# Editing a nanobody against a Corallococcus glycosyltransferase

The target, from a glycosyltransferase family 2 protein of Corallococcus carmarthensis: MSNPTPKRPRVSVVIPAFNVERYLGAALASALGQTVEDVEVVVVDDGSTDGTVAVARGQGDARVRVFENERNQGPARTRNVAIEQARGEWIAILDADDWWKQDRLERLLGNRPANDVP

The starting nanobody: QVQLQESGGGLVQAGGSLRLSCKASGIIMRDAVTTWYRQAPGKERELVALILEGGYRITVDSVKGRFTISRDNVQNTVYLEMNNLKPEDTAVYYCNALQGHSREDYWGQGTQVTVSS

A model of the two together, with the target as the first chain:
Amino acid sequence: MSNPTPKRPRVSVVIPAFNVERYLGAALASALGQTVEDVEVVVVDDGSTDGTVAVARGQGDARVRVFENERNQGPARTRNVAIEQARGEWIAILDADDWWKQDRLERLLGNRPANDVP
Amino acid sequence: QVQLQESGGGLVQAGGSLRLSCKASGIIMRDAVTTWYRQAPGKERELVALILEGGYRITVDSVKGRFTISRDNVQNTVYLEMNNLKPEDTAVYYCNALQGHSREDYWGQGTQVTVSS
């Protein structure tokens, strides 16, 4: 019985989050609802004190991975943590208080040559 | 200017069904992200379900398979269909709309749902 290495997602959507309980739901939904389906969503919570972590963990999609900093470390460090955790061939950064049109990743990837290097 | 009016709450026996409505004026709901939240006494407000402008929907695990969010663009109304209701679903349910990418959101006043055993 093999223990195969998990297949690499095409895109890692990286979402650094801090006190964004009112916005993160839309951000997550927009990343998960992309026409490009082979994605993972990496949320790194930067020590939120509101319901941000509950939103990140509560939606139940297996493509979402949630990490928490022990305390607030700032947006730059939090983004870098998310990038370090990302497993995708490509990385796309999504602000936790924003959301994408459903074809955002398709448009970005569709404009690249097939053997282009990131 | 923007007004969201929830309706459809009430008292229902466990196992029953309700449909909540969030009717909007001053905002076109097709162009907004609409979220249903709920808040039970003594608990923090929690996200229940969300629908994007493009129609993609999410529902949290605790209500998955029982609750469905939908939008009627003609009536400018978002619904929450709630089936197989349980006492733990007892809460005030709030409609929230995010308009464009302005970071402005709008809230209704809430509608009470009470599920008796």

The target site combined a helical stretch of small residues (Gly25, Ala26, Ala29) with loops bearing aromatic Tyr23 and Trp99 and charged Arg22, Asp97 and Asp98. All structures and outcomes here were computed from models of the interface, not measured.

Numbering runs sequentially along each chain, without an antibody scheme. Edited residues are always the binder's, and the partners they touch are the target's.

## Step 1

Isoleucine went in place of Tyr56, which touched Ala29, Leu32 and Gly33, and phenylalanine in place of Arg103, which formed a salt bridge with Asp97. The predicted loss was large. Ile56 traded Leu32 for Gln102, while Phe103 lay against Asp97 without balancing its charge, a likely cost.

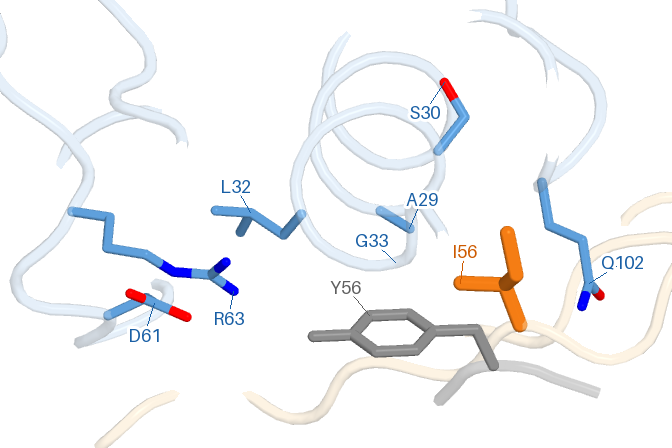
Isoleucine (orange) in place of Tyr56 (gray), with target residues including Ala29, Leu32 and Gln102 in blue. Each close-up shows one of several predicted models, with close polar atoms joined by dashes; some don't hold up in repeat predictions, and the text doesn't count them.

## Step 2

The edits were methionine in place of Leu50, which rested on Gly25 and Ala26, and phenylalanine in place of His101, which hydrogen-bonded to Asp98. The design was predicted to bind far worse. No reliable pose emerged to explain why, although phenylalanine cannot make histidine's side-chain hydrogen bond.

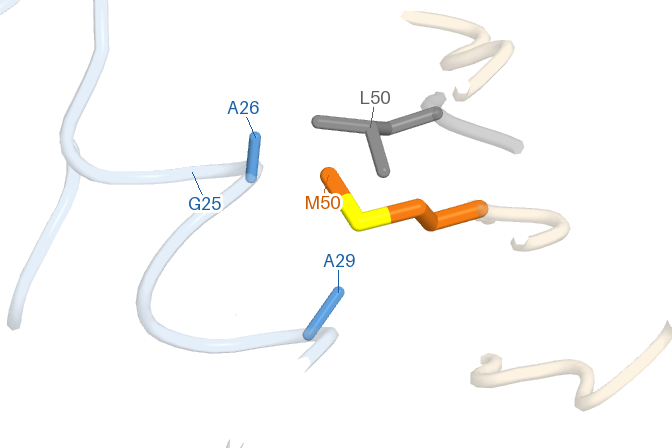
Methionine in place of Leu50, with target Gly25, Ala26 and Ala29.

## Step 3

Lysine was tried in place of Tyr56, beside Ala29, Leu32 and Gly33, with isoleucine in place of Asp105, the salt-bridge partner of Arg22. The modelled interface deteriorated sharply. The pose was uncertain, so blaming the missing charge pair is conjecture.

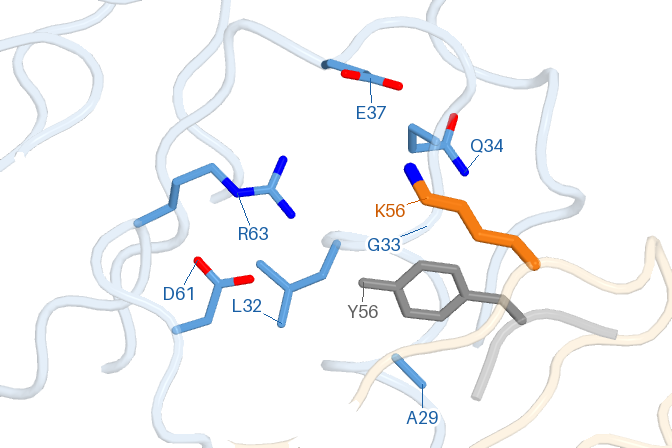
Lysine in place of Tyr56, with target Ala29, Leu32 and Gly33.

## Step 4

Proline went in place of Leu50, over Gly25 and Ala26, and isoleucine in place of Leu98, against Tyr23 and Trp99. A large predicted loss followed. The binder could not be placed with confidence; proline may have disturbed its strand.

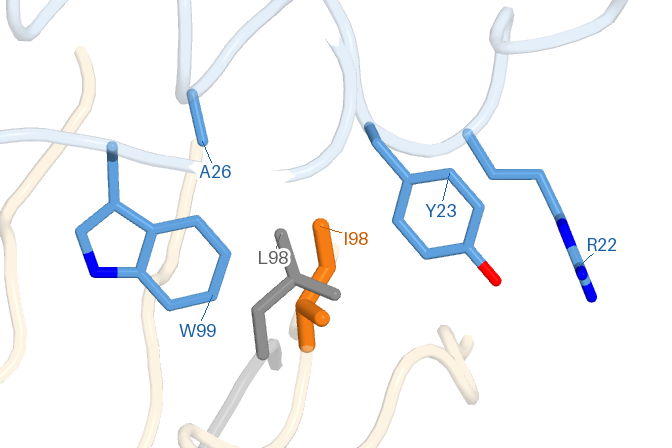
Isoleucine in place of Leu98, with target Tyr23 and Trp99.

## Step 5

This step put isoleucine in place of Leu50 and proline in place of Leu52, whose side chains together covered Gly25, Ala26, Ala29 and Ser30. Predicted binding was much worse. Ile50 kept only Gly25 and Pro52 only Ala29, suggesting that the helix was too thinly covered.

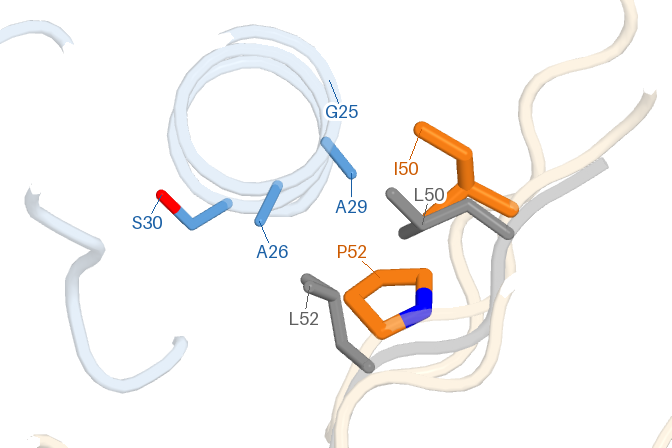
Isoleucine and proline in place of Leu50 and Leu52, with target Gly25, Ala26, Ala29 and Ser30.

## Step 6

Isoleucine went in place of Val33, which touched Ala26 and Trp99, and tyrosine in place of Arg103, which engaged Tyr23 and Asp97. The modelled interface deteriorated greatly. Ile33 kept both partners, but Tyr103 offered Asp97 only a neutral hydrogen bond, probably a poor substitute for a salt bridge.

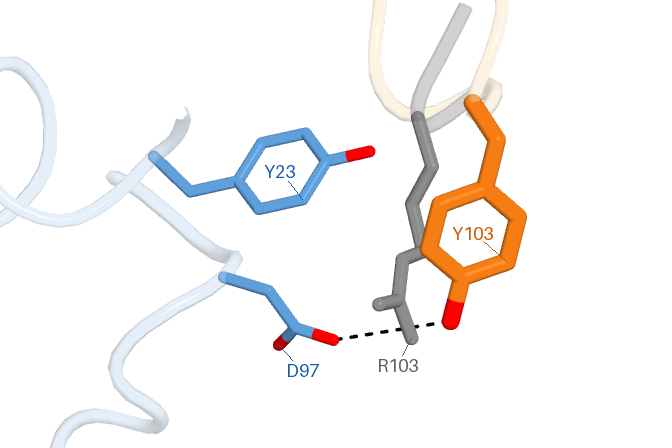
Tyrosine in place of Arg103, with target Tyr23 and Asp97.

## Step 7

Leucine was tried in place of Ile58, which touched Ala29. The result was predicted to bind better and became the working design. Leu58 also reached Leu28 and Gln59. The two side chains are equal in size, so branching farther from the backbone apparently fitted this surface better.

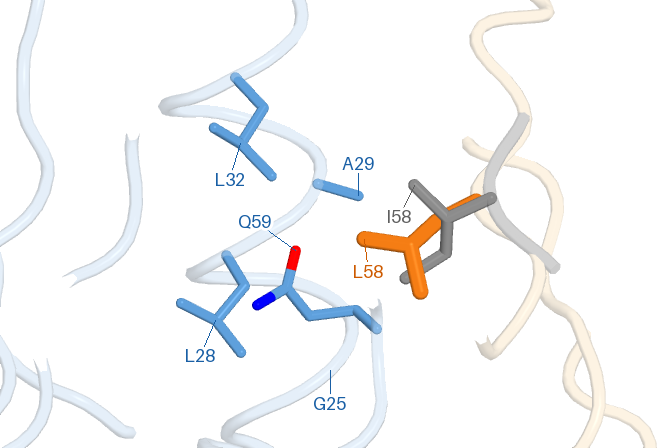
Leucine in place of Ile58, with target Leu28, Ala29 and Gln59.

## Step 8

Tyrosine went in place of Glu53, which lay against Trp99 and hydrogen-bonded to it. This brought a large predicted loss. Tyr53 still touched the ring, but binder Leu98 no longer did. Losing the hydrogen bond with nothing to replace it may have mattered.

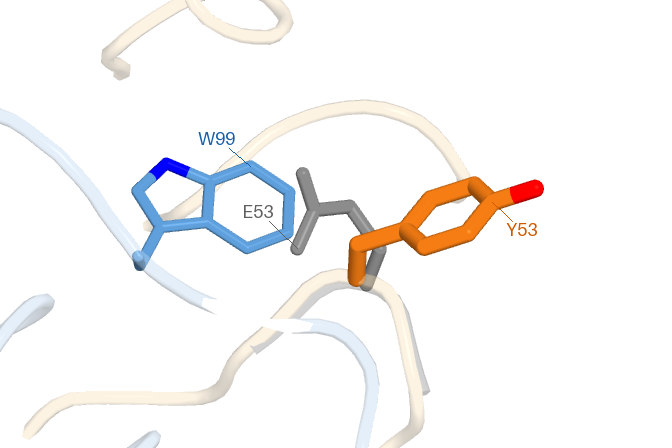
Tyrosine in place of Glu53, with target Trp99.

## Step 9

Phenylalanine went in place of both Leu58, against Leu28, Ala29 and Gln59, and Leu98, against Tyr23 and Trp99. The design was predicted to bind far worse. Phe98 kept its partners, Phe58 exchanged Leu28 for Leu32, and binder Leu52 came off Ala29. The rings may have been too bulky.

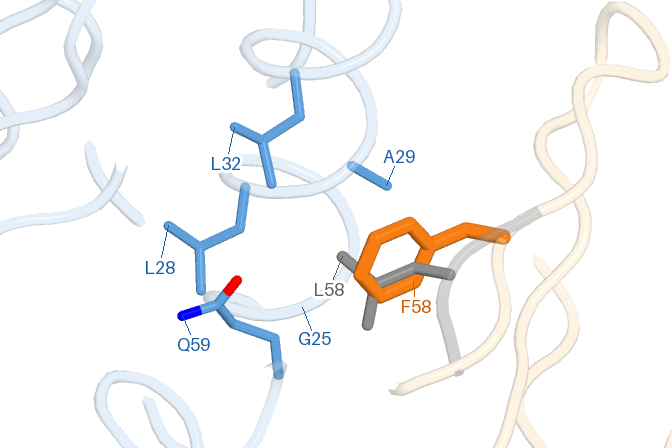
Phenylalanine in place of Leu58, with target Leu28, Ala29 and Leu32.

## Step 10

The edits were valine in place of Tyr56, on Ala29, Leu32 and Gly33, and lysine in place of Arg103, which in the working design simply rested against Asp97. The modelled interface improved, and both were kept. Val56 touched only Gln102, while Lys103 lay along Tyr23 and formed a salt bridge with Asp97. That pairing plausibly helped, though neither edit was tested alone.

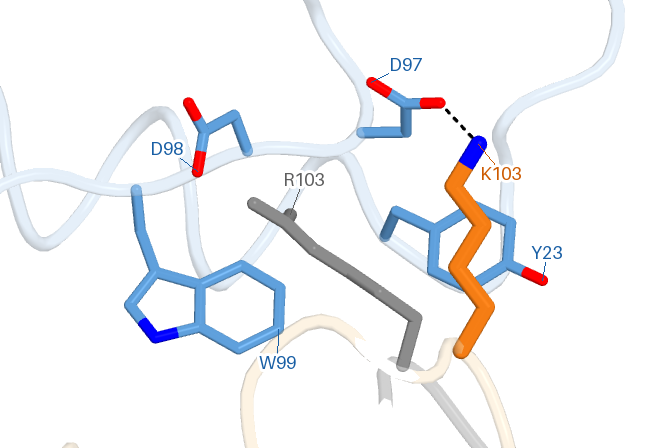
Lysine in place of Arg103, with target Tyr23 and Asp97.

## Step 11

Glutamine went in place of Val33, against Ala26 and Trp99, and leucine in place of Gly100, which grazed Trp99. There was a large predicted loss. The binder shifted: Gln33 bonded to the Arg22 backbone, Leu100 met Ala26, and binder Leu50 lost Gly25 and Ala26. The original pose perhaps lacked room for the larger side chains.

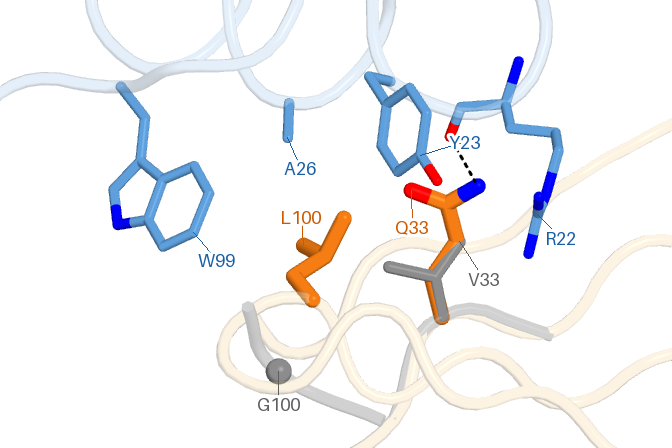
Glutamine and leucine in place of Val33 and Gly100, with target Arg22, Ala26 and Trp99 and the old binder overlaid on the new pose.

## Step 12

Phenylalanine was tried in place of Gly100, at the edge of Trp99, with tyrosine in place of His101, which then had no consistent partner. Predicted binding was worse. Phe100 met Trp99 and Tyr101 remained unengaged, so the contacts do not explain the loss.

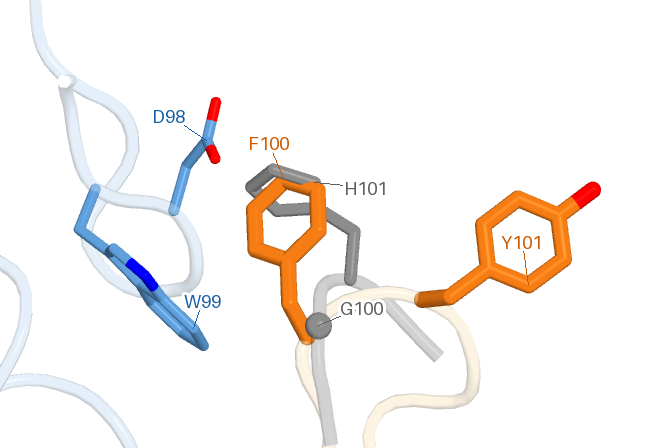
Phenylalanine and tyrosine in place of Gly100 and His101, with target Asp98 and Trp99.

## Step 13

Proline went in place of Glu53, hydrogen-bonded to Trp99, and threonine in place of Arg57, which made no lasting contact. The pair gave a predicted gain and joined the working design. Pro53 rested on Trp99, which now hydrogen-bonded to binder His101 and the backbone of binder Gly100, possibly making up for the glutamate's bond. Thr57 found no regular partner but could have helped indirectly.

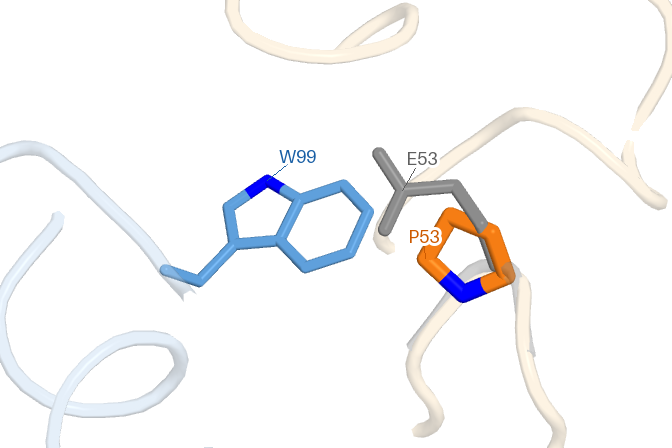
Proline in place of Glu53, with target Trp99.

## Step 14

This step put serine in place of Pro53, on Trp99, and asparagine in place of Leu58, on Leu28, Ala29 and Gln59. The modelled interface deteriorated badly. Ser53 only brushed Trp99, which lost its bond to binder Gly100. Asn58 hydrogen-bonded to Gln59 but left Leu28. Both positions seemed to prefer nonpolar contact.

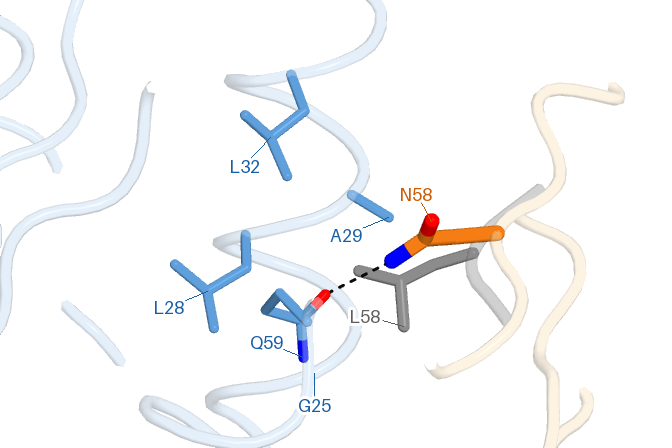
Asparagine in place of Leu58, with target Leu28, Ala29 and Gln59.

## Step 15

Valine went in place of Leu50, which covered Gly25 and Ala26. Predicted binding was essentially unchanged, and the working design retained leucine. Val50 reached both residues, so a smaller hydrophobic side chain apparently sufficed.

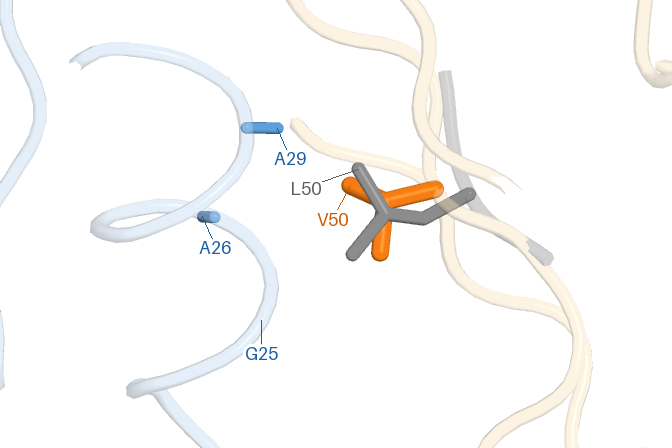
Valine in place of Leu50, with target Gly25 and Ala26.

## Step 16

The edits were valine in place of Pro53, on Trp99, and isoleucine in place of Val56, on Gln102. The design was predicted to bind much worse. Ile56 added Ala29 and Gly33, but Val53 lost Trp99, and the hydrogen bonds from binder Gly100 and His101 to that residue disappeared. The looser hold on Trp99 probably outweighed any added packing.

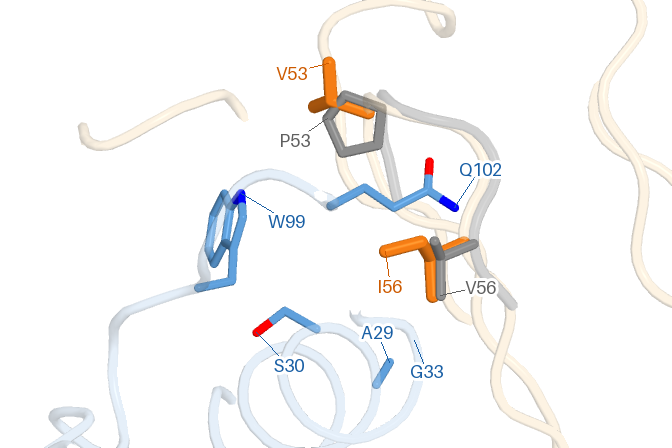
Valine and isoleucine in place of Pro53 and Val56, with target Ala29, Trp99 and Gln102.

## Step 17

Threonine went in place of Leu50, over Gly25 and Ala26, and tyrosine in place of Leu58, against Leu28, Ala29 and Gln59. A steep predicted loss resulted. Thr50 scarcely reached the helix, and Tyr58 gave up Leu28 while hydrogen-bonding to Gln59. Polar bonds seemingly could not repay the lost hydrophobic contact.

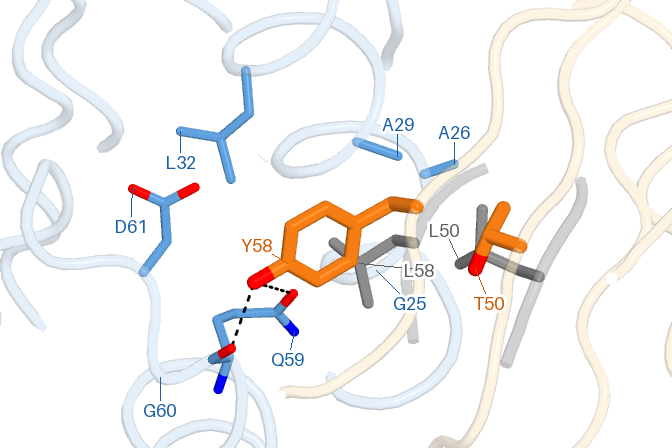
Threonine and tyrosine in place of Leu50 and Leu58, with target Gly25, Ala26 and Gln59.

## Step 18

Valine was tried in place of Gly100, whose backbone bonded to Trp99, with glutamate in place of Lys103, the partner of Tyr23 and Asp97. The modelled interface deteriorated severely. Val100 touched Trp99 without the bond, and Glu103 made only a backbone hydrogen bond to Arg22. An acid likely suited the negative Asp97 poorly.

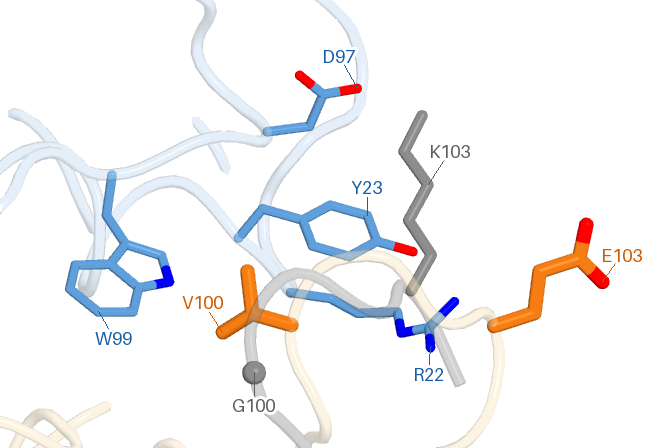
Valine and glutamate in place of Gly100 and Lys103, with target Arg22, Asp97 and Trp99.

## Step 19

Glutamate went in place of Leu58, which touched Leu28, Ala29 and Gln59. The design was predicted to bind worse. Glu58 held only Ala29 and sat near the target's Asp61, suggesting charge repulsion as well as lost packing.

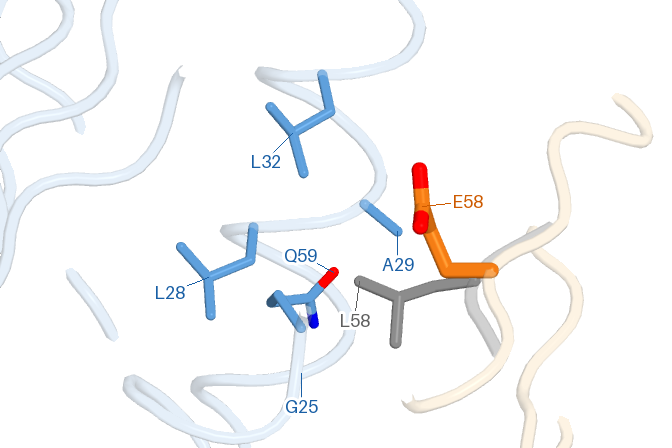
Glutamate in place of Leu58, with target Leu28, Ala29 and Gln59.

## What the target wants

The best design carried Pro53, Val56, Thr57, Leu58 and Lys103. Its interface was modelled with confidence, and it was predicted to bind far better than the start.

Its sequence: QVQLQESGGGLVQAGGSLRLSCKASGIIMRDAVTTWYRQAPGKERELVALILPGGVTLTVDSVKGRFTISRDNVQNTVYLEMNNLKPEDTAVYYCNALQGHSKEDYWGQGTQVTVSS

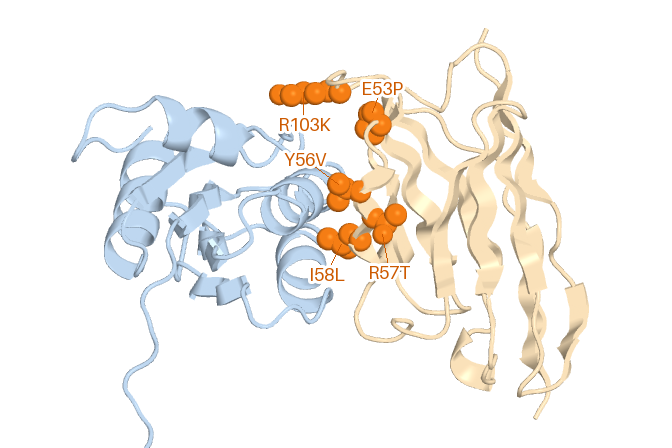
The final complex, with the target pale blue, the binder pale orange and the changed side chains as orange spheres.

Against the target's helix, the predictions favored moderately sized aliphatic side chains: leucine or valine at binder position 50, and leucine at 52 and 58. Only Leu58 was isolated as a gain, so the preferences drawn from paired edits, including Val56, are less certain.

Around target Trp99, they favored the binder's compact Val33 and Pro53, with Gly100 and His101 supplying hydrogen bonds, while binder Leu98 covered Tyr23. Charges did best when complemented, with binder Lys103 facing Asp97 and binder Asp105 facing Arg22.

The models argued against polar or aromatic side chains at 58, proline at 50 or 52, bulk at 100, and removing either salt bridge. Added contacts generally failed to help when they came at the expense of the helix packing or the hold on Trp99.